Side-chain changes in an antibody Fv directed at a viral tail protein

The target is a tail protein from a viral metagenome, or possibly one domain of it: MALSETYAGNIVVVASPFEFSAKASGALNEGRVVQLNTAVTNLVEGVPCVQQADANSATPIGYVDSDWEANDMCVVYKGGIARLEDSGTGITISERVMCDSDGKIKTYASGTSGAIVGVALETISASAFGQVFVNISYNTDVA

The starting heavy and light chains, each numbered sequentially, are: VH: QVQLVESGPGRVKPSQTLSLTCTVSGDSIDNKYLSWNWIRQPAGKELEWIGRILYYGYTAYNPSLKSRVTISVDRSKNEFSLTLNSVTAADTAVYFCGRKRNGRGIDYWGQGTLVTVSS VL: AIQMTQSPSTLSASVGDRVTITCRASQDIEDKLAWYQQKPGKAPKLLIYDASTLQSGVPTRFSGSGSGTEFTLTISSLQPDDFASYYCQQYYSSSTFGRGTKVEIK

The predicted pose of the binder on its target:
Amino acid sequence: MALSETYAGNIVVVASPFEFSAKASGALNEGRVVQLNTAVTNLVEGVPCVQQADANSATPIGYVDSDWEANDMCVVYKGGIARLEDSGTGITISERVMCDSDGKIKTYASGTSGAIVGVALETISASAFGQVFVNISYNTDVA
Amino acid sequence: QVQLVESGPGRVKPSQTLSLTCTVSGDSIDNKYLSWNWIRQPAGKELEWIGRILYYGYTAYNPSLKSRVTISVDRSKNEFSLTLNSVTAADTAVYFCGRKRNGRGIDYWGQGTLVTVSS
Amino acid sequence: AIQMTQSPSTLSASVGDRVTITCRASQDIEDKLAWYQQKPGKAPKLLIYDASTLQSGVPTRFSGSGSGTEFTLTISSLQPDDFASYYCQQYYSSSTFGRGTKVEIK
């Protein structure tokens, strides 16, 4: 008996230091940061549901390096050097970056509750893709 | 280069199961940036997407067919297959397999194979 | 499911004509739209993806435009090889094809 349906129907959760599987709640575009879709309170098919991160997201969990259709089982990366899309303001080399709308990135604004996604490895022109060292840091409220 | 070839019986009796296989050469079906699709077209009618299989075996199906459709992969043969249960004359069509790269359309298609559902 | 409304269903044209075919999506699909050409007895051929990006090897007389819900395929100067059926496909979610446009010789 072939196991191809079991293999196809049993989701192999890709879990490693750098990546994991998730369910795309809506379409995801290359170079976007993702967060949990909190409207889905349980795992779906053994994995979390994700959406492109909101502006100033406090809880980004990774990024995608490819387009994914809504309801795809996608791969989310949580570290490494990523090619991420600037939201329209541009970013200077070595600046810390955070989420803007639709999972795009912007320069981290001191004094906000949003998470730090990483550090820009080059100056990134407005609305361009650029290299980011991703090391997500979840801010707690400063005392 | 990349080539996809459909194979299977050309005729299936009503209420039986249609099974087709797509053999892929020049590329690996185990690629996270690709999906492997089945599409059909009844004579003189529009294309209908049946479903696809993604790199870890995850499947997505046309909701109108989901209850009858299974798509699977045989990694050792670099093939993927379509099973459609309980067929009727409405399932008579040319069946295509196709490769889709994420973010793009279906760039490689098989030549198509006619499946006729008749007694 | 996302409905794709393609118009016209049939189009008569002469060689040299500018031909325009439209697809309208029932919801915002961003730029997740492809155009295909199909000749009788053959598999479809990808012309354009991401609404406006020309597939390698496709003549430049083909162009695509649009985003969101409304999309257009244009053939700037129709050639004899261009008499075929044309389909749009959304790949935002669960892939849906338009019903097709047959371009016939006038």

The structures and binding effects here are all model predictions, and experiments might show otherwise.

Round 1. The change is Y to W at heavy position 58, in CDR-H2, where the tyrosine hydrogen-bonds to target K23 and E45 and lies against E45 and M73. For binding to the target, this is predicted to be beneficial, and the variant becomes the baseline. The tryptophan hydrogen-bonds to target S21 and covers S21, V47 and M73, so its larger ring may suit this partly nonpolar patch.

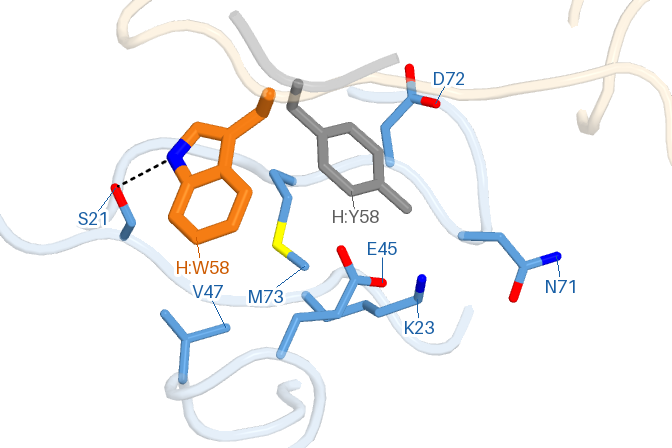
Y to W at heavy position 58, with the old side chain gray, the new one orange and target residues, including S21, K23, E45, V47 and M73, blue. These views use one predicted model apiece and draw its polar contacts as dashes; the discussion ignores those that don't recur across predictions.

Round 2. The changes are Y to V at heavy position 33, Y to I at heavy position 56 and E to L at light position 30. The old residues hydrogen-bond to target D65, E19 and N29, respectively, and heavy Y33 also rests on target D65 and S66. Together they greatly weaken predicted binding. The variant cannot be placed reliably on the target. Loss of polar bonding is a plausible cause, though no single change can be blamed.

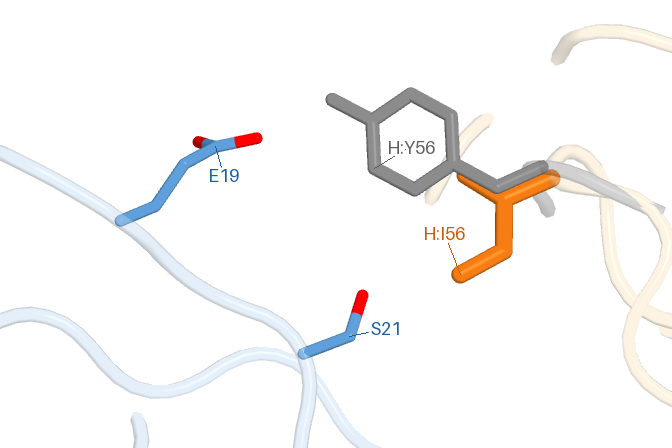
Y to I at heavy position 56, overlaid on the baseline pose beside target E19 and S21.

Round 3. S to L at light position 93, in CDR-L3, replaces a serine that hydrogen-bonds to target N71. The modelled complex is likely looser than with the baseline. Leucine lies against target A70 without that bond, while heavy Y56 loses its bond to target E19 and heavy W58 its packing against target S21. The position probably favors a polar partner for N71.

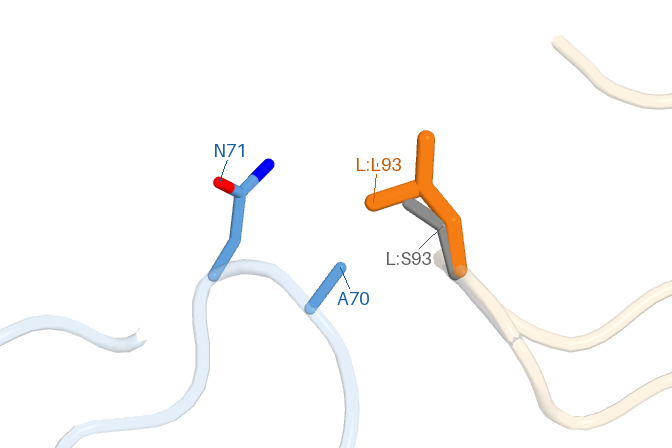
S to L at light position 93 near target A70 and N71, with the old binder overlaid on the new pose.

Round 4. I to W at heavy position 53 alters a CDR-H2 residue with no consistent target contact. Predicted affinity, with the baseline as reference, is roughly maintained, and the change is not kept. Tryptophan also fails to engage the target, but the binder shifts. New packing against target W68 and C74 may offset lost polar contacts with E19 and N29.

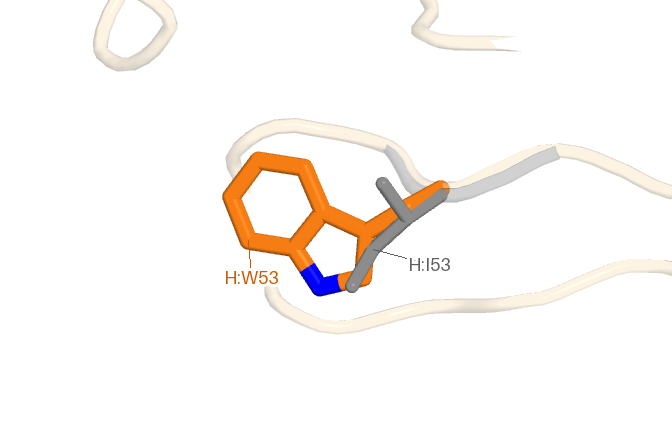
I to W at heavy position 53, with the old binder overlaid on the new pose and no target residue nearby.

Round 5. The heavy chain receives K to S at position 32, W to Y at position 58 and R to E at position 101. Heavy K32 forms a salt bridge with target E19 and a hydrogen bond with Y77; heavy W58 contacts target S21, V47 and M73; heavy R101 has no regular partner on the target. For predicted binding, the combination is harmful. In a shifted pose, heavy S32 and E101 make no lasting target contact, while heavy Y58 bonds to target K23 and rests on M73. Losing the bonds to target E19, Y77 and N29 may contribute.

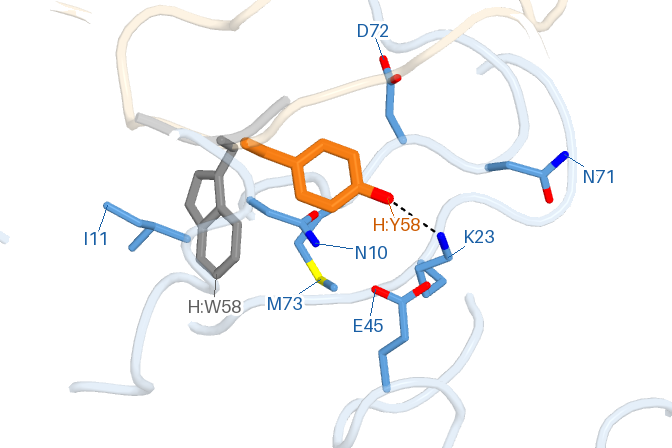
W to Y at heavy position 58 near target K23, E45 and M73, with the old binder overlaid on the new pose.

Round 6. K to D at heavy position 32, in CDR-H1, reverses the charge of the residue bonded to target E19 and Y77. This sharply weakens computed binding. No dependable pose emerges, but a short, acidic side chain would presumably repel the glutamate that lysine attracts.

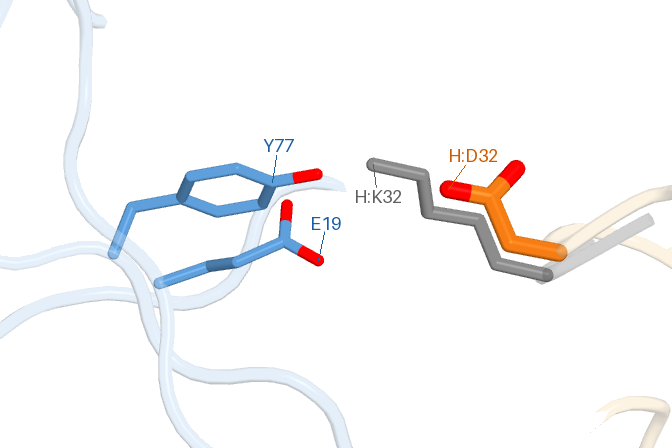
K to D at heavy position 32, overlaid on the baseline pose beside target E19 and Y77.

Round 7. The heavy chain receives Y to N at position 33, Y to L at position 56 and N to Y at position 102. Heavy Y33 contacts target D65 and S66, heavy Y56 bonds to target E19, and heavy N102 bonds to target S66 and the D67 backbone. The predicted complex is much looser than with the baseline. Heavy N33 and L56 only graze the target, and heavy Y102 leans on target W68. The binder moves: heavy K32 trades target E19 and Y77 for D65, and heavy R52 loses its salt bridge to target E69. The added packing apparently cannot replace this polar network.

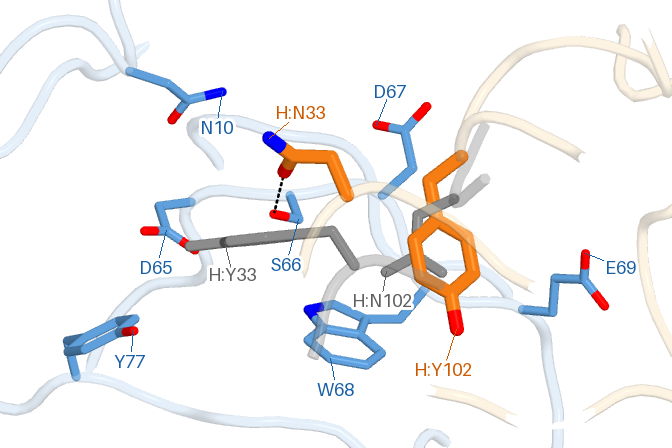
N to Y at heavy position 102 and Y to N at heavy position 33, near target D65, S66, D67 and W68.

Round 8. D to R at light position 31 alters a CDR-L1 residue that makes no persistent target contact. Predicted affinity increases relative to the baseline, and the change is carried forward. Arginine finds no direct partner either, but light D50 no longer sits close to the like-charged target D67. A better charge match to this acidic surface may explain the gain.

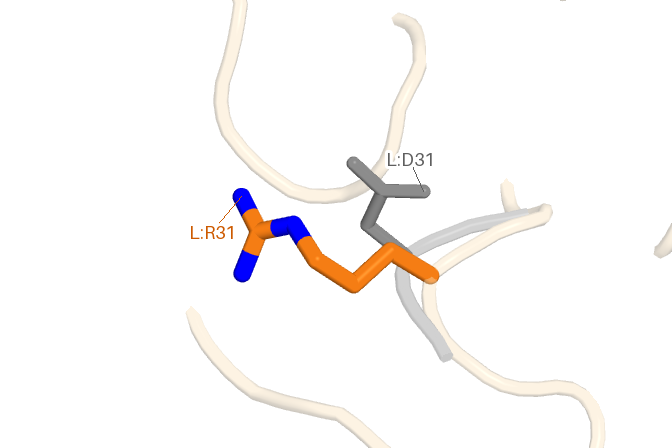
D to R at light position 31, with no target residue close enough to draw.

Round 9. G to S at heavy position 103, in CDR-H3, replaces a glycine that just brushes target D67. For binding, the change is predicted to be harmful. Serine sits against D67, which does not itself explain the loss; the loop may need glycine's small size or flexibility.

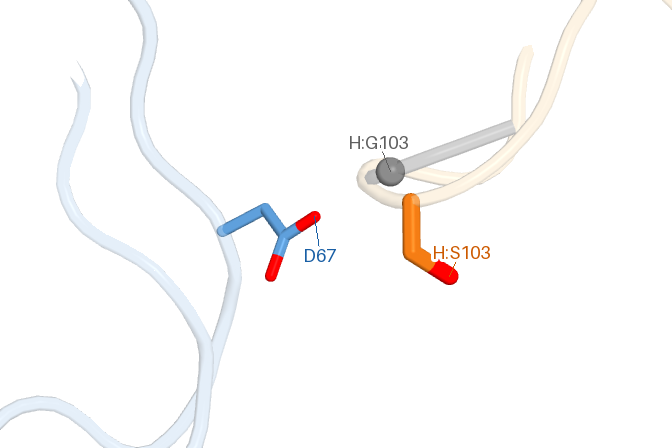
G to S at heavy position 103 near target D67, with the old binder overlaid on the new pose.

Round 10. The changes are Y to L at heavy position 56, W to Y at heavy position 58 and S to D at light position 95. Heavy Y56 bonds to target E19, heavy W58 now rests on target S21 and M73, and light S95 skims target E69. The combination improves predicted binding and becomes the baseline. Heavy L56 scarcely reaches target S21, heavy Y58 preserves the ring's packing, and light D95 brings negative charge near target E69. These contacts do not explain the gain, and no change can be credited alone.

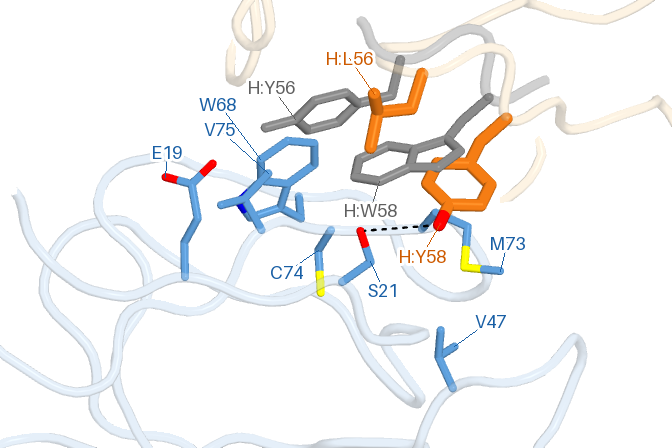
W to Y at heavy position 58 and Y to L at heavy position 56, near target E19, S21 and M73.

Round 11. K to N at heavy position 100 accompanies Y to Q at light position 92 and S to D at light position 94. Heavy K100 forms a salt bridge with target E69, which light S94 grazes; light Y92 lies against target A27 and A70, with a backbone hydrogen bond to A70. The complex is expected to be far looser than with the baseline. The pose shifts and the salt bridge disappears, as do hydrogen bonds to target D67 and N71. Light Q92 retains the backbone bond and packing against target A27. Removing a positive charge near target E69 while adding a negative one is plausibly costly.

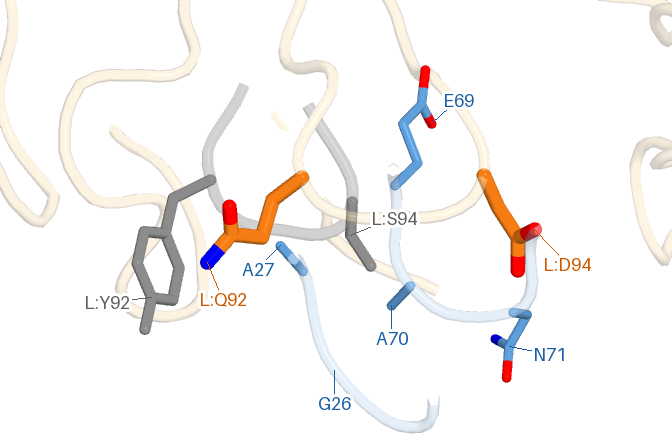
Y to Q at light position 92 and S to D at light position 94, near target A27, E69, A70 and N71.

Round 12. S to D at light position 93 replaces a serine now bonded to target N71 and the A70 backbone. Computed affinity stays near the baseline's, and serine is retained. Aspartate rests on A70 and still bonds to N71, which may be why it is tolerated better than leucine.

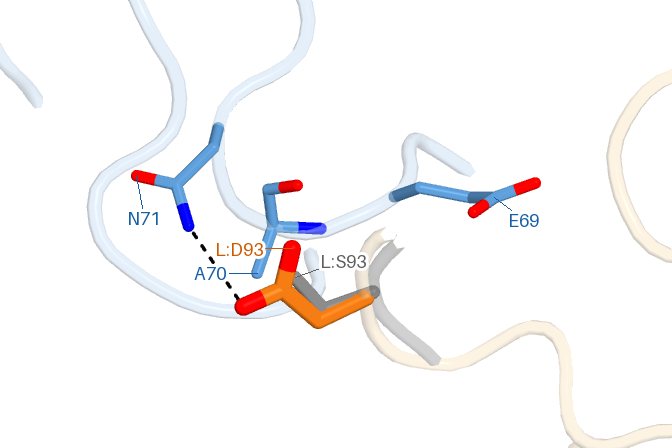
S to D at light position 93, near target E69, A70 and N71.

Round 13. Y to F at light position 91 removes the hydroxyl from a CDR-L3 residue in marginal contact with target E69. For predicted binding, this is essentially inconsequential, and the baseline stands. Phenylalanine makes similarly faint contact, suggesting that the hydroxyl contributes little.

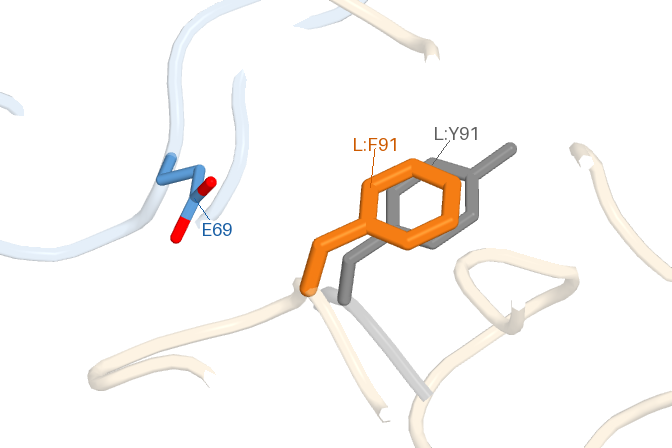
Y to F at light position 91, near target E69.

Round 14. The changes are Y to N at heavy position 55, K to H at heavy position 100 and Y to F at light position 92. Heavy Y55 nestles against target W68, C74 and V75 and bonds to S21 and the C74 backbone. Heavy K100 pairs with target E69, and light Y92 contacts target A27 and A70. Together the changes strongly weaken modelled binding. In the altered pose, heavy N55 engages target M73 instead, heavy H100 hardly reaches target E69, and light F92 keeps its backbone bond but no longer packs against target A70. The lost ring at heavy position 55 and the lost salt bridge are both plausible causes.

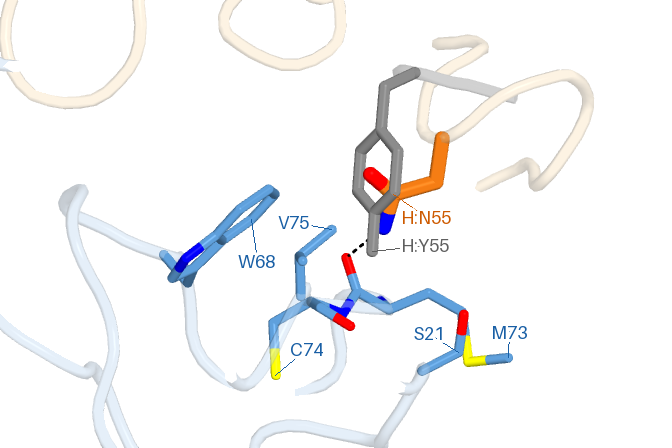
Y to N at heavy position 55, near target S21, W68, M73, C74 and V75.

Round 15. N to R at heavy position 102, in CDR-H3, replaces the amide bonded to target S66 and the D67 backbone. The predicted complex is likely looser than with the baseline. Arginine lies along target S66 and W68 without either bond, suggesting that a short polar group matters more here than bulk or positive charge.

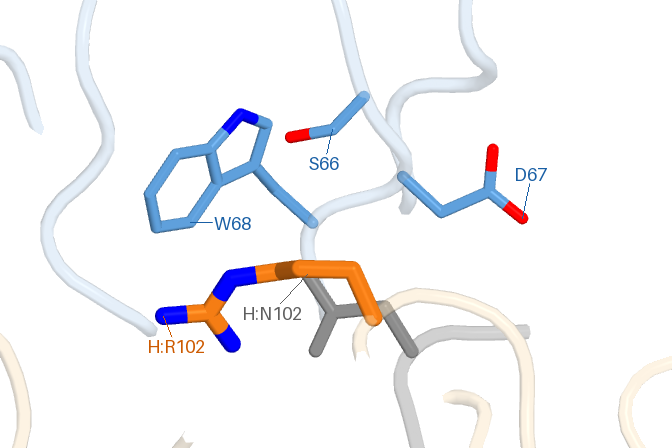
N to R at heavy position 102, near target S66, D67 and W68.

The best design is that of round 10, which has a confidently modelled interface and is predicted to bind far better than the start. It carries Y to L at heavy position 56, D to R at light position 31 and S to D at light position 95, with heavy position 58 back to tyrosine.

Its sequence is: VH: QVQLVESGPGRVKPSQTLSLTCTVSGDSIDNKYLSWNWIRQPAGKELEWIGRILYLGYTAYNPSLKSRVTISVDRSKNEFSLTLNSVTAADTAVYFCGRKRNGRGIDYWGQGTLVTVSS VL: AIQMTQSPSTLSASVGDRVTITCRASQDIERKLAWYQQKPGKAPKLLIYDASTLQSGVPTRFSGSGSGTEFTLTISSLQPDDFASYYCQQYYSSDTFGRGTKVEIK

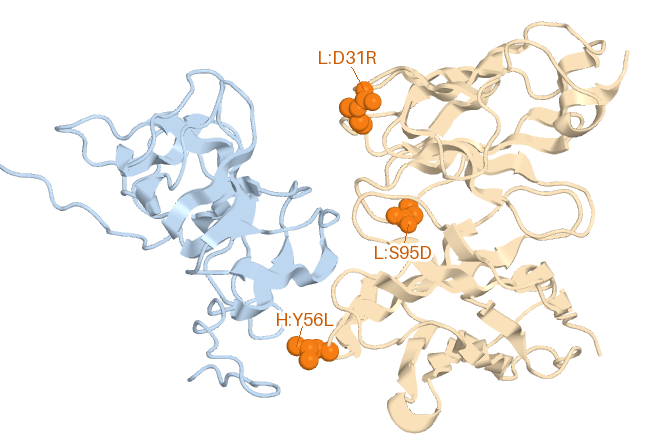
The final complex, with the target pale blue, the binder pale orange and side chains that differ from the start as orange spheres.

The predictions favor a binder that meets this target's acidic residues with positive charges: heavy K32 at target E19, heavy R52 at target E69 and D72, heavy K100 at target E69, and light K32 at target D67. Arginine is also preferred to aspartate at light position 31. Short hydrogen-bonding side chains suit heavy position 102 and light position 93, while light E30 supplies a bond to target N29. Aromatic rings at heavy positions 33, 55 and 58 and light position 92 provide much of the packing, although only position 58 is tested alone; there tryptophan initially outperforms the tyrosine that the best design retains.

The predictions disfavor an acid at heavy position 32, serine in place of heavy G103, and bulky replacements that sacrifice the hydrogen bonds of heavy N102 or light S93. Charge alone is an incomplete guide, since aspartate is accommodated at light positions 93 and 95, whereas arginine at heavy position 102 lowers predicted affinity.